# Side-chain swaps in a minibinder for a thioesterase

The target is a thioesterase, or possibly one domain of it: MARHVFRCPLRWGDMDAYGHVNNVLFLRYLEEARIDLMFRLADREGGGTFSGGSVVARHEIDYLRPLVHRYEPVAIETWVESINAASMTVRYEVKDEQAVYARAATVVVPYSLAEQRPRRITREERAFLERYRDEGAVVG

The starting binder has 92 residues: GDDDDVQVRRARAEEEADDGRVAVASVEVRYNRRTGILRVRIDLLSLFFSSVPLYHRRRDDGSLDVTIVVFKSDADGRVLFRFSFSFSFPSS

Predicted complex (target, then binder):
């Protein structure tokens, strides 16, 4: 049971004119972290490929503290909270040594391109997701 | 209590794609004025989406504007459909 860590560079060009942390990036950054887990690591670790597509059924994001642009990447911890027959919940924490800036969850539904509809998770996909499952993790 | 400080906004949108499929999205935004914590929940009730950008801006008077854009692009980057949700939370 491991949390995957994605080190996410912050992009200067997305900061607003008032020096606000550009919170618009959180969903985009979460997407990059999720892809790193579900496509890159899944392929490398024999979990099959989720690259046939997936549908996001839900995003839920708590913005806890502003994130101001800096040159050091921020860490995005990504793990699996739950796995059902036809969906999974991916969890995230966006953080550094000083703070947690956001917590989030994404409900993902695998998709069949051939049938053009949601499909069930395969045994290989489930085994991969179980390696990144963090039992007892609760986000209220 | 804490619920008295929480403001909630909700919206729903749907659009029929060129191939007859219907895309549905709903959004709930909760803003806690006391803590400054913003919670966004986006339910996607149809085909997979490529991106869900969220924009928000806190104004000088303490009010908050939130814009959420949900869209799907094809392999060439052409936008197939797009929803935009805008919410305002007044100061105090």
């Amino acid at each position: 049971m491991a949390r995957h860590v994605f080190r996410c560079p912050l992009r200067w060009g997305d900061m607003d004119a008032y020096g606000h942390v550009n919170n618009v990036l959180f969903l985009r950054y979460l997407e990059e972290a999720r892809i790193d887990l579900m496509f890159r690591l899944a392929d490398r670790e024999g979990g099959g490929t989720f690259s046939g597509g997936s549908v996001v059924a839900r995003h839920e994001i708590d913005y806890l503290r502003p994130l101001v642009h800096r040159y050091e990447p921020v860490a995005i911890e990504t793990w699996v909270e739950s796995i059902n027959a036809a969906s999974m919940t991916v969890r995230y924490e966006v953080k550094d040594e000083q703070a947690v800036y956001a917590r989030a969850a994404t409900v993902v539904v695998p998709y069949s391109l051939a049938e053009q509809r949601p499909r069930r998770i395969t045994r290989e996909e489930r085994a991969f997701l179980e390696r990144y499952r963090d039992e007892g993790a609760v986000v209220g | 209590g804490d619920d008295d400080d929480v403001q909630v906004r909700r919206a729903r949108a749907e659009e029929e794609a060129d191939d007859g499929r219907v895309a549905v999205a709903s959004v709930e935004v909760r803003y806690n004025r006391r803590t400054g914590i913003l919670r966004v929940r986006i339910d996607l009730l149809s085909l997979f989406f490529s991106s869900v950008p969220l924009y928000h801006r806190r104004r000088d008077d303490g009010s908050l504007d939130v814009t959420i854009v949900v869209f799907k692009s094809d392999a060439d980057g052409r936008v197939l459909f797009r929803f935009s949700f805008s919410f305002s939370f007044p100061s105090s």

The site centers on a target strand running from Val55 to Tyr63. The binder's third strand pairs with it through backbone hydrogen bonds, passing the target's charged Arg58, Glu60 and Asp62. The binder's fourth strand lies against a target helix carrying Asn23, Val24 and Leu27.

All structures and binding effects here are computed predictions, and nothing has been measured. Each mutant is made from and compared with the current lead, initially the starting binder.

## Ile37 to Thr, Leu44 to Asn

Binder Ile37 touches target Leu64, while binder Leu44 rests against target Val56 and Ala57. What happens when both become polar?

Predicted binding is about the same, and neither swap is kept. Thr37 only grazes target Tyr63 and Leu64, and Asn44 only grazes target Ala57. The original hydrophobic contacts may contribute little, or the swaps may offset each other.

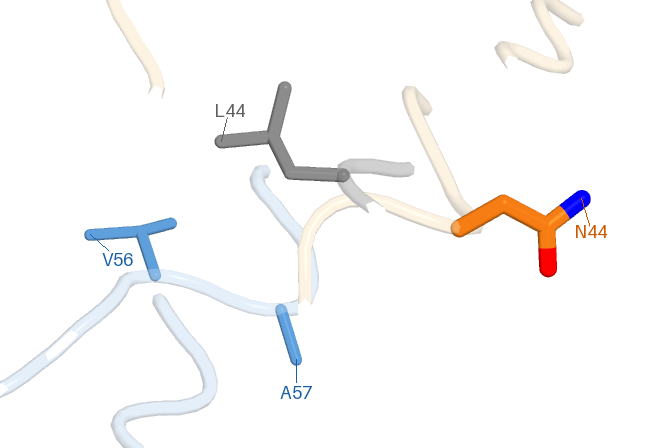
Leu44 to Asn beside target Val56 and Ala57, with the old side chain gray, the new one orange and target residues blue. Each close-up shows one of several predicted models, with close polar atoms joined by dashes; a bond that most other predictions lack is treated as absent in the text.

## Arg21 to Val, Gly36 to Ile

Binder Arg21 just brushes target Gln116, as binder Gly36 does target Tyr63. How do branched hydrophobic replacements fare?

The mutant is predicted to bind far more weakly and cannot be placed reliably on the target. Such faint contacts do not explain this, though isoleucine might disturb a backbone shape that glycine allows.

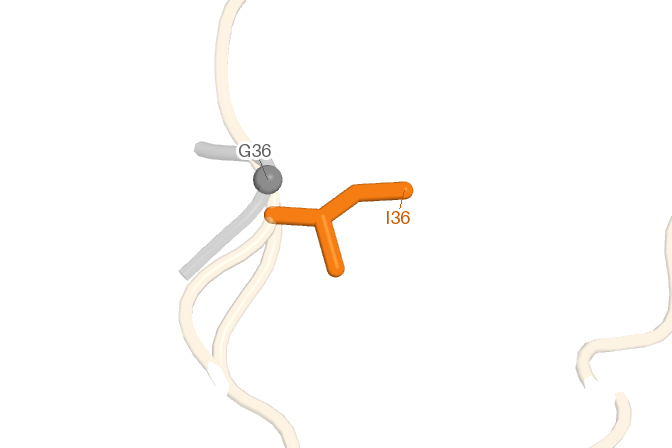
Gly36 to Ile, with no target residue near enough to draw.

## Arg41 to Asn

Binder Arg41 lies against target Arg58, bringing two positive charges together. What does a short, neutral side chain do here?

The swap is predicted to diminish binding, and the binder's position becomes uncertain. Arginine's long reach may be worth more than the repulsion costs.

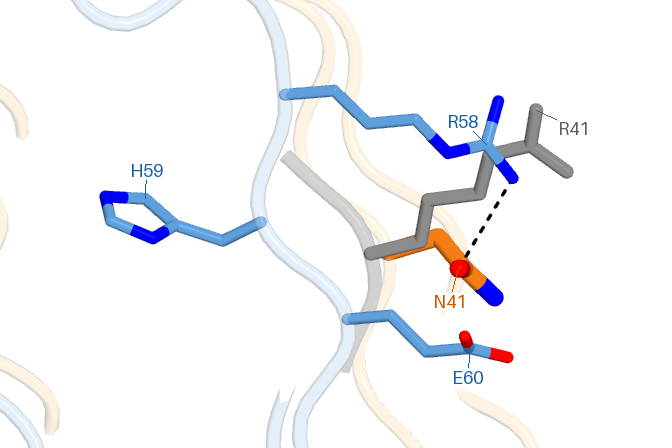
Arg41 to Asn near target Arg58, His59 and Glu60.

## Leu44 to Asp

Binder Leu44 touches target Val56 and Ala57 and shares a backbone hydrogen bond with the latter. What follows from putting an acid here?

Predicted binding is much stronger, and this mutant becomes the current lead. Asp44 keeps the backbone bond, while binder Leu45 takes over the contacts with target Val56 and Ala57. The negative charge may suit nearby target Arg58, although no salt bridge appears between them.

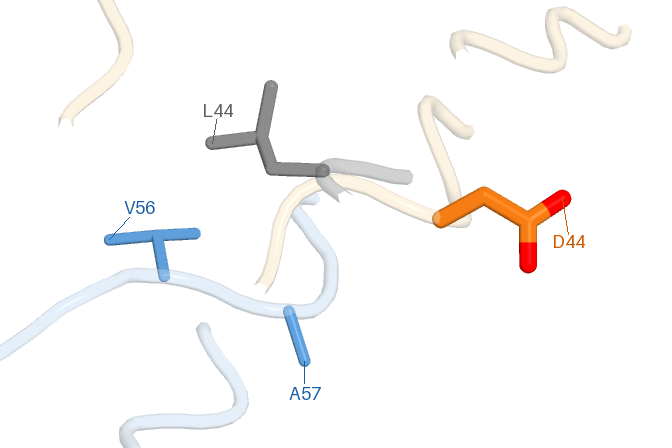
Leu44 to Asp beside target Val56 and Ala57.

## Leu54 to Val, Phe71 to Ser

Binder Leu54 touches target Tyr63 and makes a backbone hydrogen bond with target Val24; binder Phe71 has no lasting target contact. What if both shrink?

The mutant is predicted to bind more tightly, so both swaps carry forward. The binder shifts, and Val54 meets target Leu27 and Tyr63. Binder Leu47 gains target Val55 and Ala57 as binder Leu45 loses its contacts. The new seating may explain the gain, but neither swap can be credited alone.

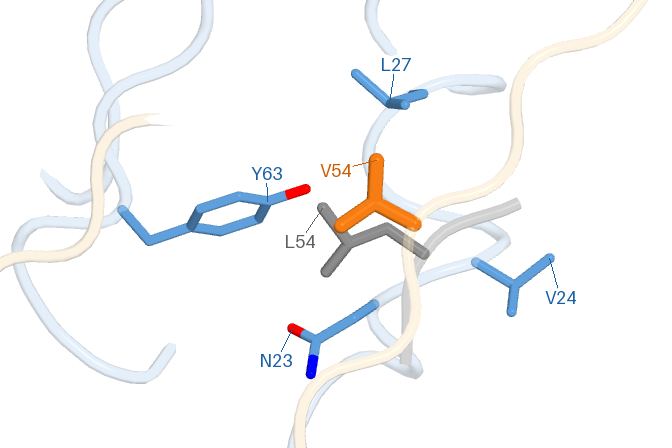
Leu54 to Val among target Asn23, Val24, Leu27 and Tyr63.

## Arg39 to Lys, Val40 to Lys

Binder Arg39 forms a salt bridge with target Asp62, and binder Val40 pairs with the backbone of target Ile61. How do two lysines compare?

Predicted binding is far weaker, with no dependable bound arrangement. Lys39 preserves a charge, so the likelier cause is Lys40, which introduces one near hydrophobic target Ile61 and Tyr63.

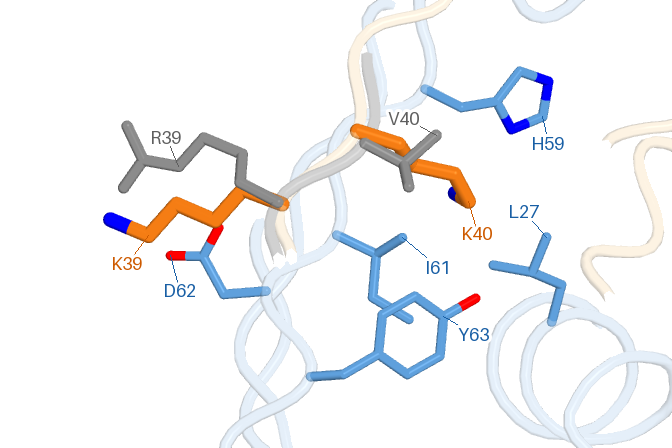
Val40 to Lys and Arg39 to Lys, overlaid on the earlier design's pose, with target Leu27, His59, Ile61, Asp62 and Tyr63.

## Asp44 to Asn

Binder Asp44 touches target Ala57 and bonds to its backbone. What happens if the shape stays but the charge goes?

This mutant is predicted to bind more weakly. Asn44 retains both contacts and adds a hydrogen bond to the backbone of target Val56, but binder Arg41 loses a salt bridge to target Glu60. The charge at position 44 appears to matter more than an extra hydrogen bond.

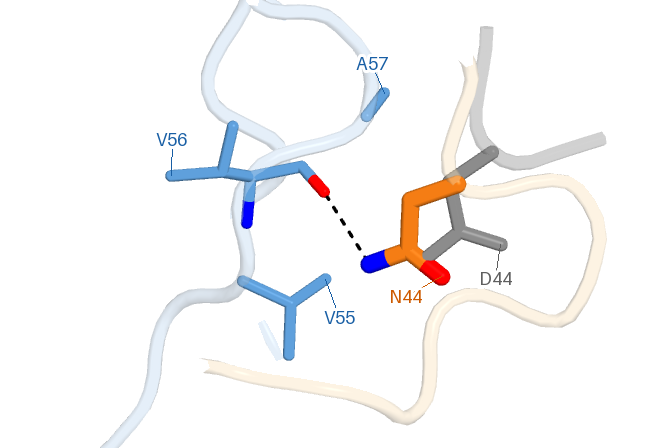
Asp44 to Asn beside target Val55, Val56 and Ala57.

## Val40 to Ala, Ile42 to Leu, Asp43 to Leu

Binder Val40 and Ile42 pair with the target backbone at Ile61 and His59, and binder Asp43 forms a salt bridge with target Arg58. How does this stretch respond to three swaps?

Together they are predicted to diminish binding greatly, leaving no trustworthy model of the complex. Leucine cannot make the salt bridge, and replacing two beta-branched residues, which favor strands, may loosen the pairing.

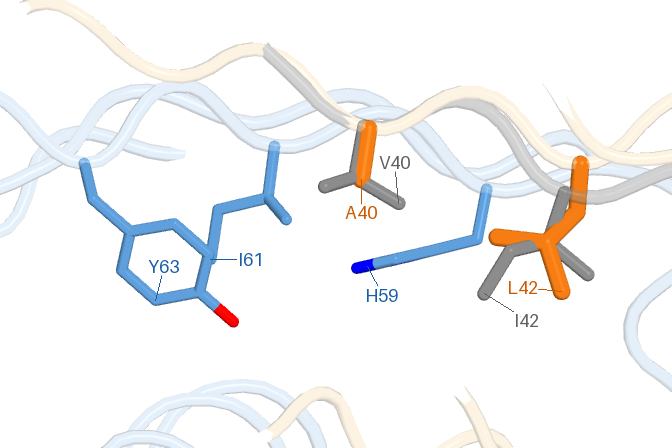
Val40 to Ala and Ile42 to Leu opposite target His59, Ile61 and Tyr63.

## Leu38 to Phe, Asp44 to Val

Binder Leu38 touches target Tyr63 and binder Asp44 touches target Ala57, each with a backbone hydrogen bond. What do a ring and a valine bring?

Predicted binding is much weaker. Phe38 keeps its hold on target Tyr63 and Val44 keeps its backbone bond, but binder Leu47, Val52 and Val54 lose target Ala57, His59 and Leu27, respectively. Given the asparagine result, the missing charge at position 44 probably contributes.

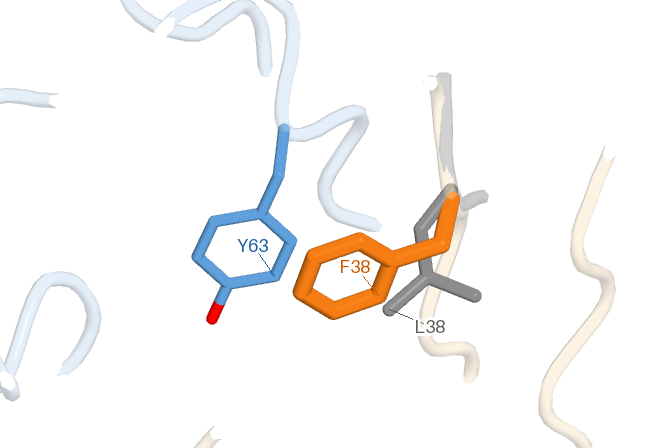
Leu38 to Phe beside target Tyr63.

## Val40 to Met

Binder Val40 bonds to the backbone of target Ile61. What is the effect of a longer hydrophobic side chain?

This single swap is predicted to diminish binding sharply. Met40 keeps the bond and reaches target Ile61 and Tyr63, while binder Val54 loses touch with that tyrosine. Compact, beta-branched valine may support the strand and fit the space better.

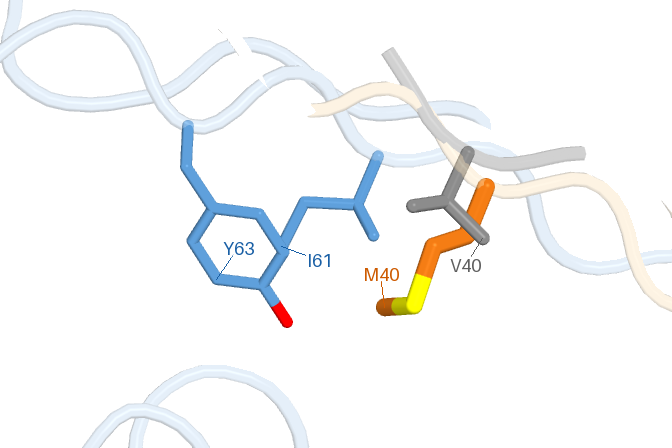
Val40 to Met beside target Ile61 and Tyr63.

## Arg39 to Asn, Arg41 to Gln

Binder Arg39 and Arg41 form salt bridges with target Asp62 and Glu60, respectively. How do neutral amides compare?

The mutant is predicted to bind much more weakly. Asn39 hydrogen-bonds to both target acids, and Gln41 to target Arg58, but both salt bridges are gone. These neutral bonds apparently cannot make up for losing both positive charges.

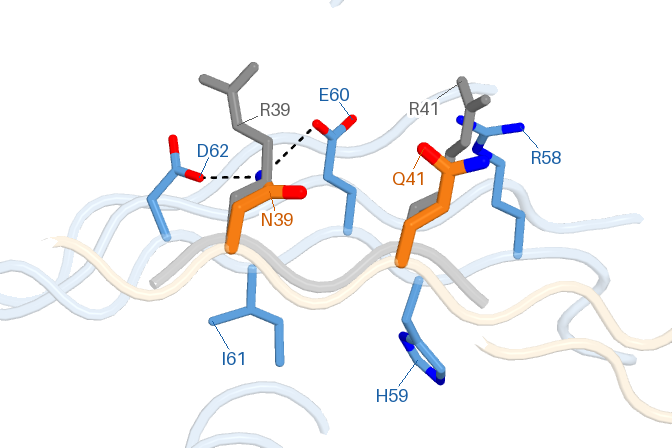
Arg41 to Gln and Arg39 to Asn along the target strand from Arg58 to Asp62.

## Pro53 to Asp, Val54 to Leu, His56 to Phe

Binder Pro53 grazes target Val24, and binder Val54 touches target Leu27 and Tyr63. Binder His56 meets that tyrosine too and hydrogen-bonds to target Asn23. What comes of changing all three?

Predicted binding is far weaker. Asp53 gains a salt bridge with target Arg28, and Leu54 touches target Asn23 and Tyr63. However, Phe56 rests on target Asn23 without hydrogen bonding, and binder Arg41 loses its bridge to target Glu60. These losses plausibly outweigh the gains.

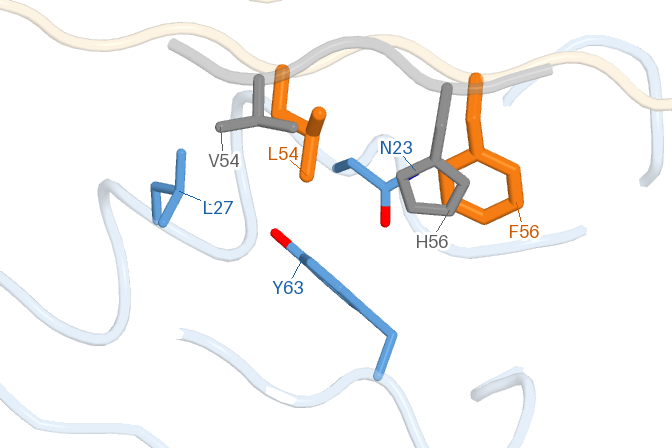
Val54 to Leu and His56 to Phe near target Asn23, Leu27 and Tyr63.

## Arg39 to His, Val52 to His, His56 to Ser

Binder Arg39 pairs with target Asp62, binder Val52 touches target His59, and binder His56 bonds to target Asn23. Where do three polar replacements leave the design?

Predicted binding is essentially unchanged, so the current lead stays. His39 hydrogen-bonds to target Asp62, His52 touches target Val56 and His59, and Ser56 keeps a hydrogen bond to target Asn23. Retaining these partners, with binder Arg41 still present, may account for the tolerance.

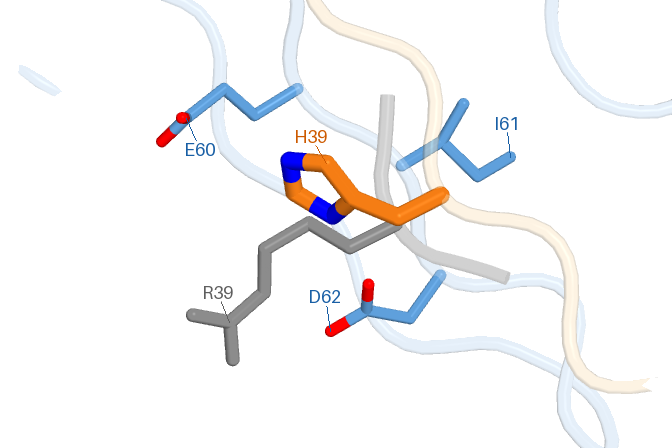
Arg39 to His near target Glu60, Ile61 and Asp62.

## Arg41 to Ser, Asp43 to Leu

Binder Arg41 and Asp43 form salt bridges with target Glu60 and Arg58, though the two arginines also sit close together. What if both binder charges go?

The pair of swaps is predicted to diminish binding greatly. Ser41 hydrogen-bonds to target Glu60, while Leu43 scarcely reaches target Ala57 and Arg58. The loss of complementary charges is the likely cause.

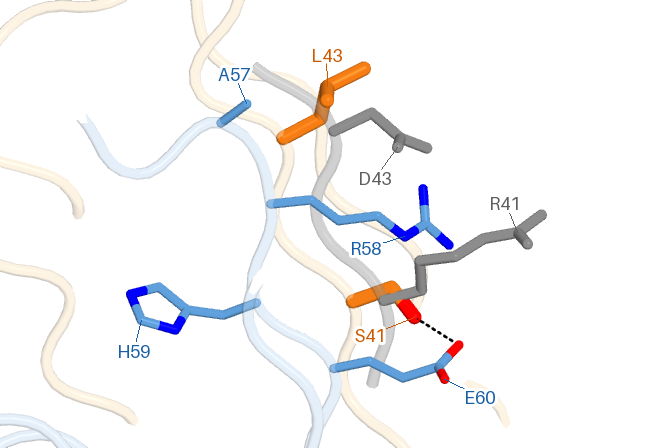
Arg41 to Ser and Asp43 to Leu opposite target Ala57, Arg58, His59 and Glu60.

## Gln7 to Glu, Leu38 to Phe, Pro53 to Leu

Binder Gln7 has no regular target partner, binder Leu38 lies against target Tyr63, and binder Pro53 skims target Val24. How does this combination fare?

It is predicted to boost binding and becomes the current lead. Phe38 preserves the contacts with target Tyr63, and Leu53 settles against target Val24. Binder Val40 gains target Tyr63 as binder Val54 loses it, and binder Val52 gains target Leu27. Better hydrophobic coverage of the helix may help, though no swap is isolated.

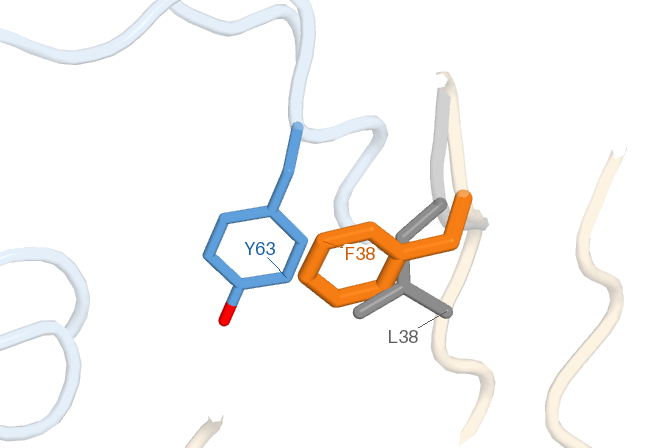
Leu38 to Phe next to target Tyr63.

## Asp44 to Thr, Tyr55 to Ala

Binder Asp44 bonds to the backbone of target Ala57, and binder Tyr55 covers target Val24. What results from replacing the acid and the ring?

The mutant is predicted to bind far more weakly. Thr44 adds a hydrogen bond to the backbone of target Val56, but Ala55 merely brushes target Asn23. Binder Ile42 and Leu47 also lose packing against target His59 and Ala57. The missing charge and the missing ring could both contribute.

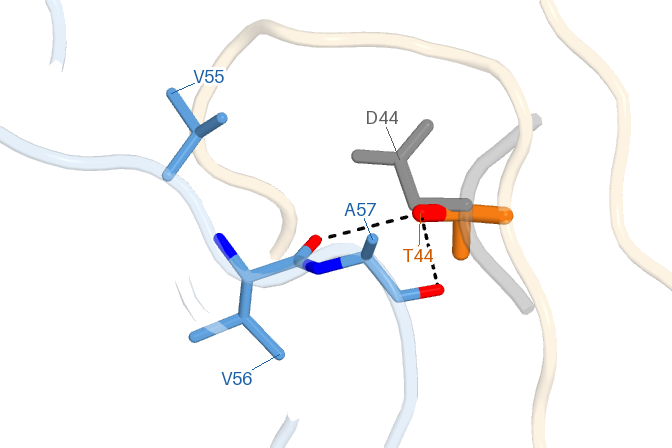
Asp44 to Thr beside target Val55, Val56 and Ala57.

## Val40 to Met, Val52 to Tyr

Binder Val40 now touches target Tyr63, and binder Val52 meets target Leu27 and His59. What happens when both grow?

Predicted binding is much weaker. Met40 contacts target Leu27 and Ile61, and Tyr52 adds target Val56, while binder Ile42 loses its packing against target His59. Crowding is plausible, and the earlier result for methionine alone makes it a suspect.

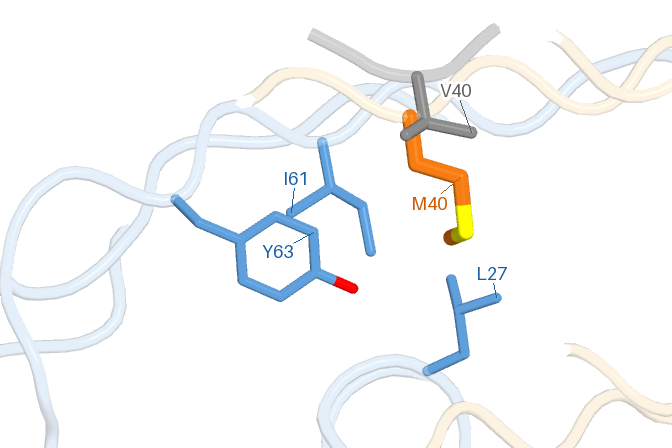
Val40 to Met among target Leu27, Ile61 and Tyr63.

## What this target wants from a binder

The best design overall is predicted to bind far more tightly than the start. It carries Gln7 to Glu, Leu38 to Phe, Leu44 to Asp, Pro53 to Leu, Leu54 to Val and Phe71 to Ser.

Its sequence is: GDDDDVEVRRARAEEEADDGRVAVASVEVRYNRRTGIFRVRIDDLSLFFSSVLVYHRRRDDGSLDVTIVVSKSDADGRVLFRFSFSFSFPSS

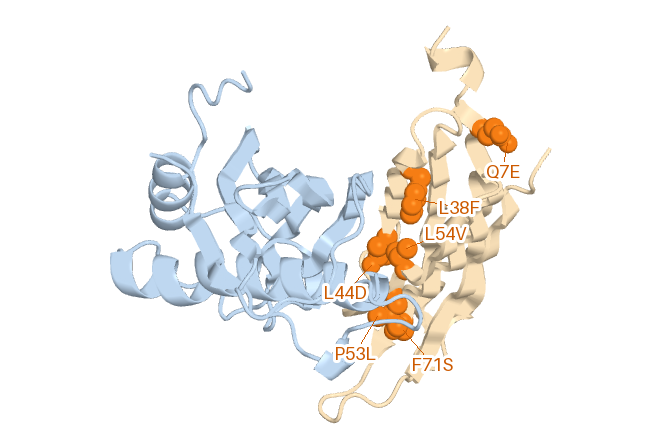
The final complex, with the target pale blue, the binder pale orange and side chains that differ from the start as orange spheres.

The predictions favor a binder strand whose positions 38, 40, 42 and 44 pair with the backbone of target Tyr63, Ile61, His59 and Ala57. Leucine or phenylalanine serves at 38, while compact valine is favored at 40 and aspartate at 44. Between these, binder Arg39, Arg41 and Asp43 complement target Asp62, Glu60 and Arg58, although histidine at 39 is tolerated in one combination.

Against the helix, the predictions favor hydrophobic side chains at binder positions 52 to 55, covering target Val24 and Leu27, and a hydrogen-bonding side chain at 56 for target Asn23.

They argue against long side chains at binder position 40 and against removing the charge at 41 or 44. New contacts alone are a poor guide, since several mutants gain them and are still predicted to bind more weakly.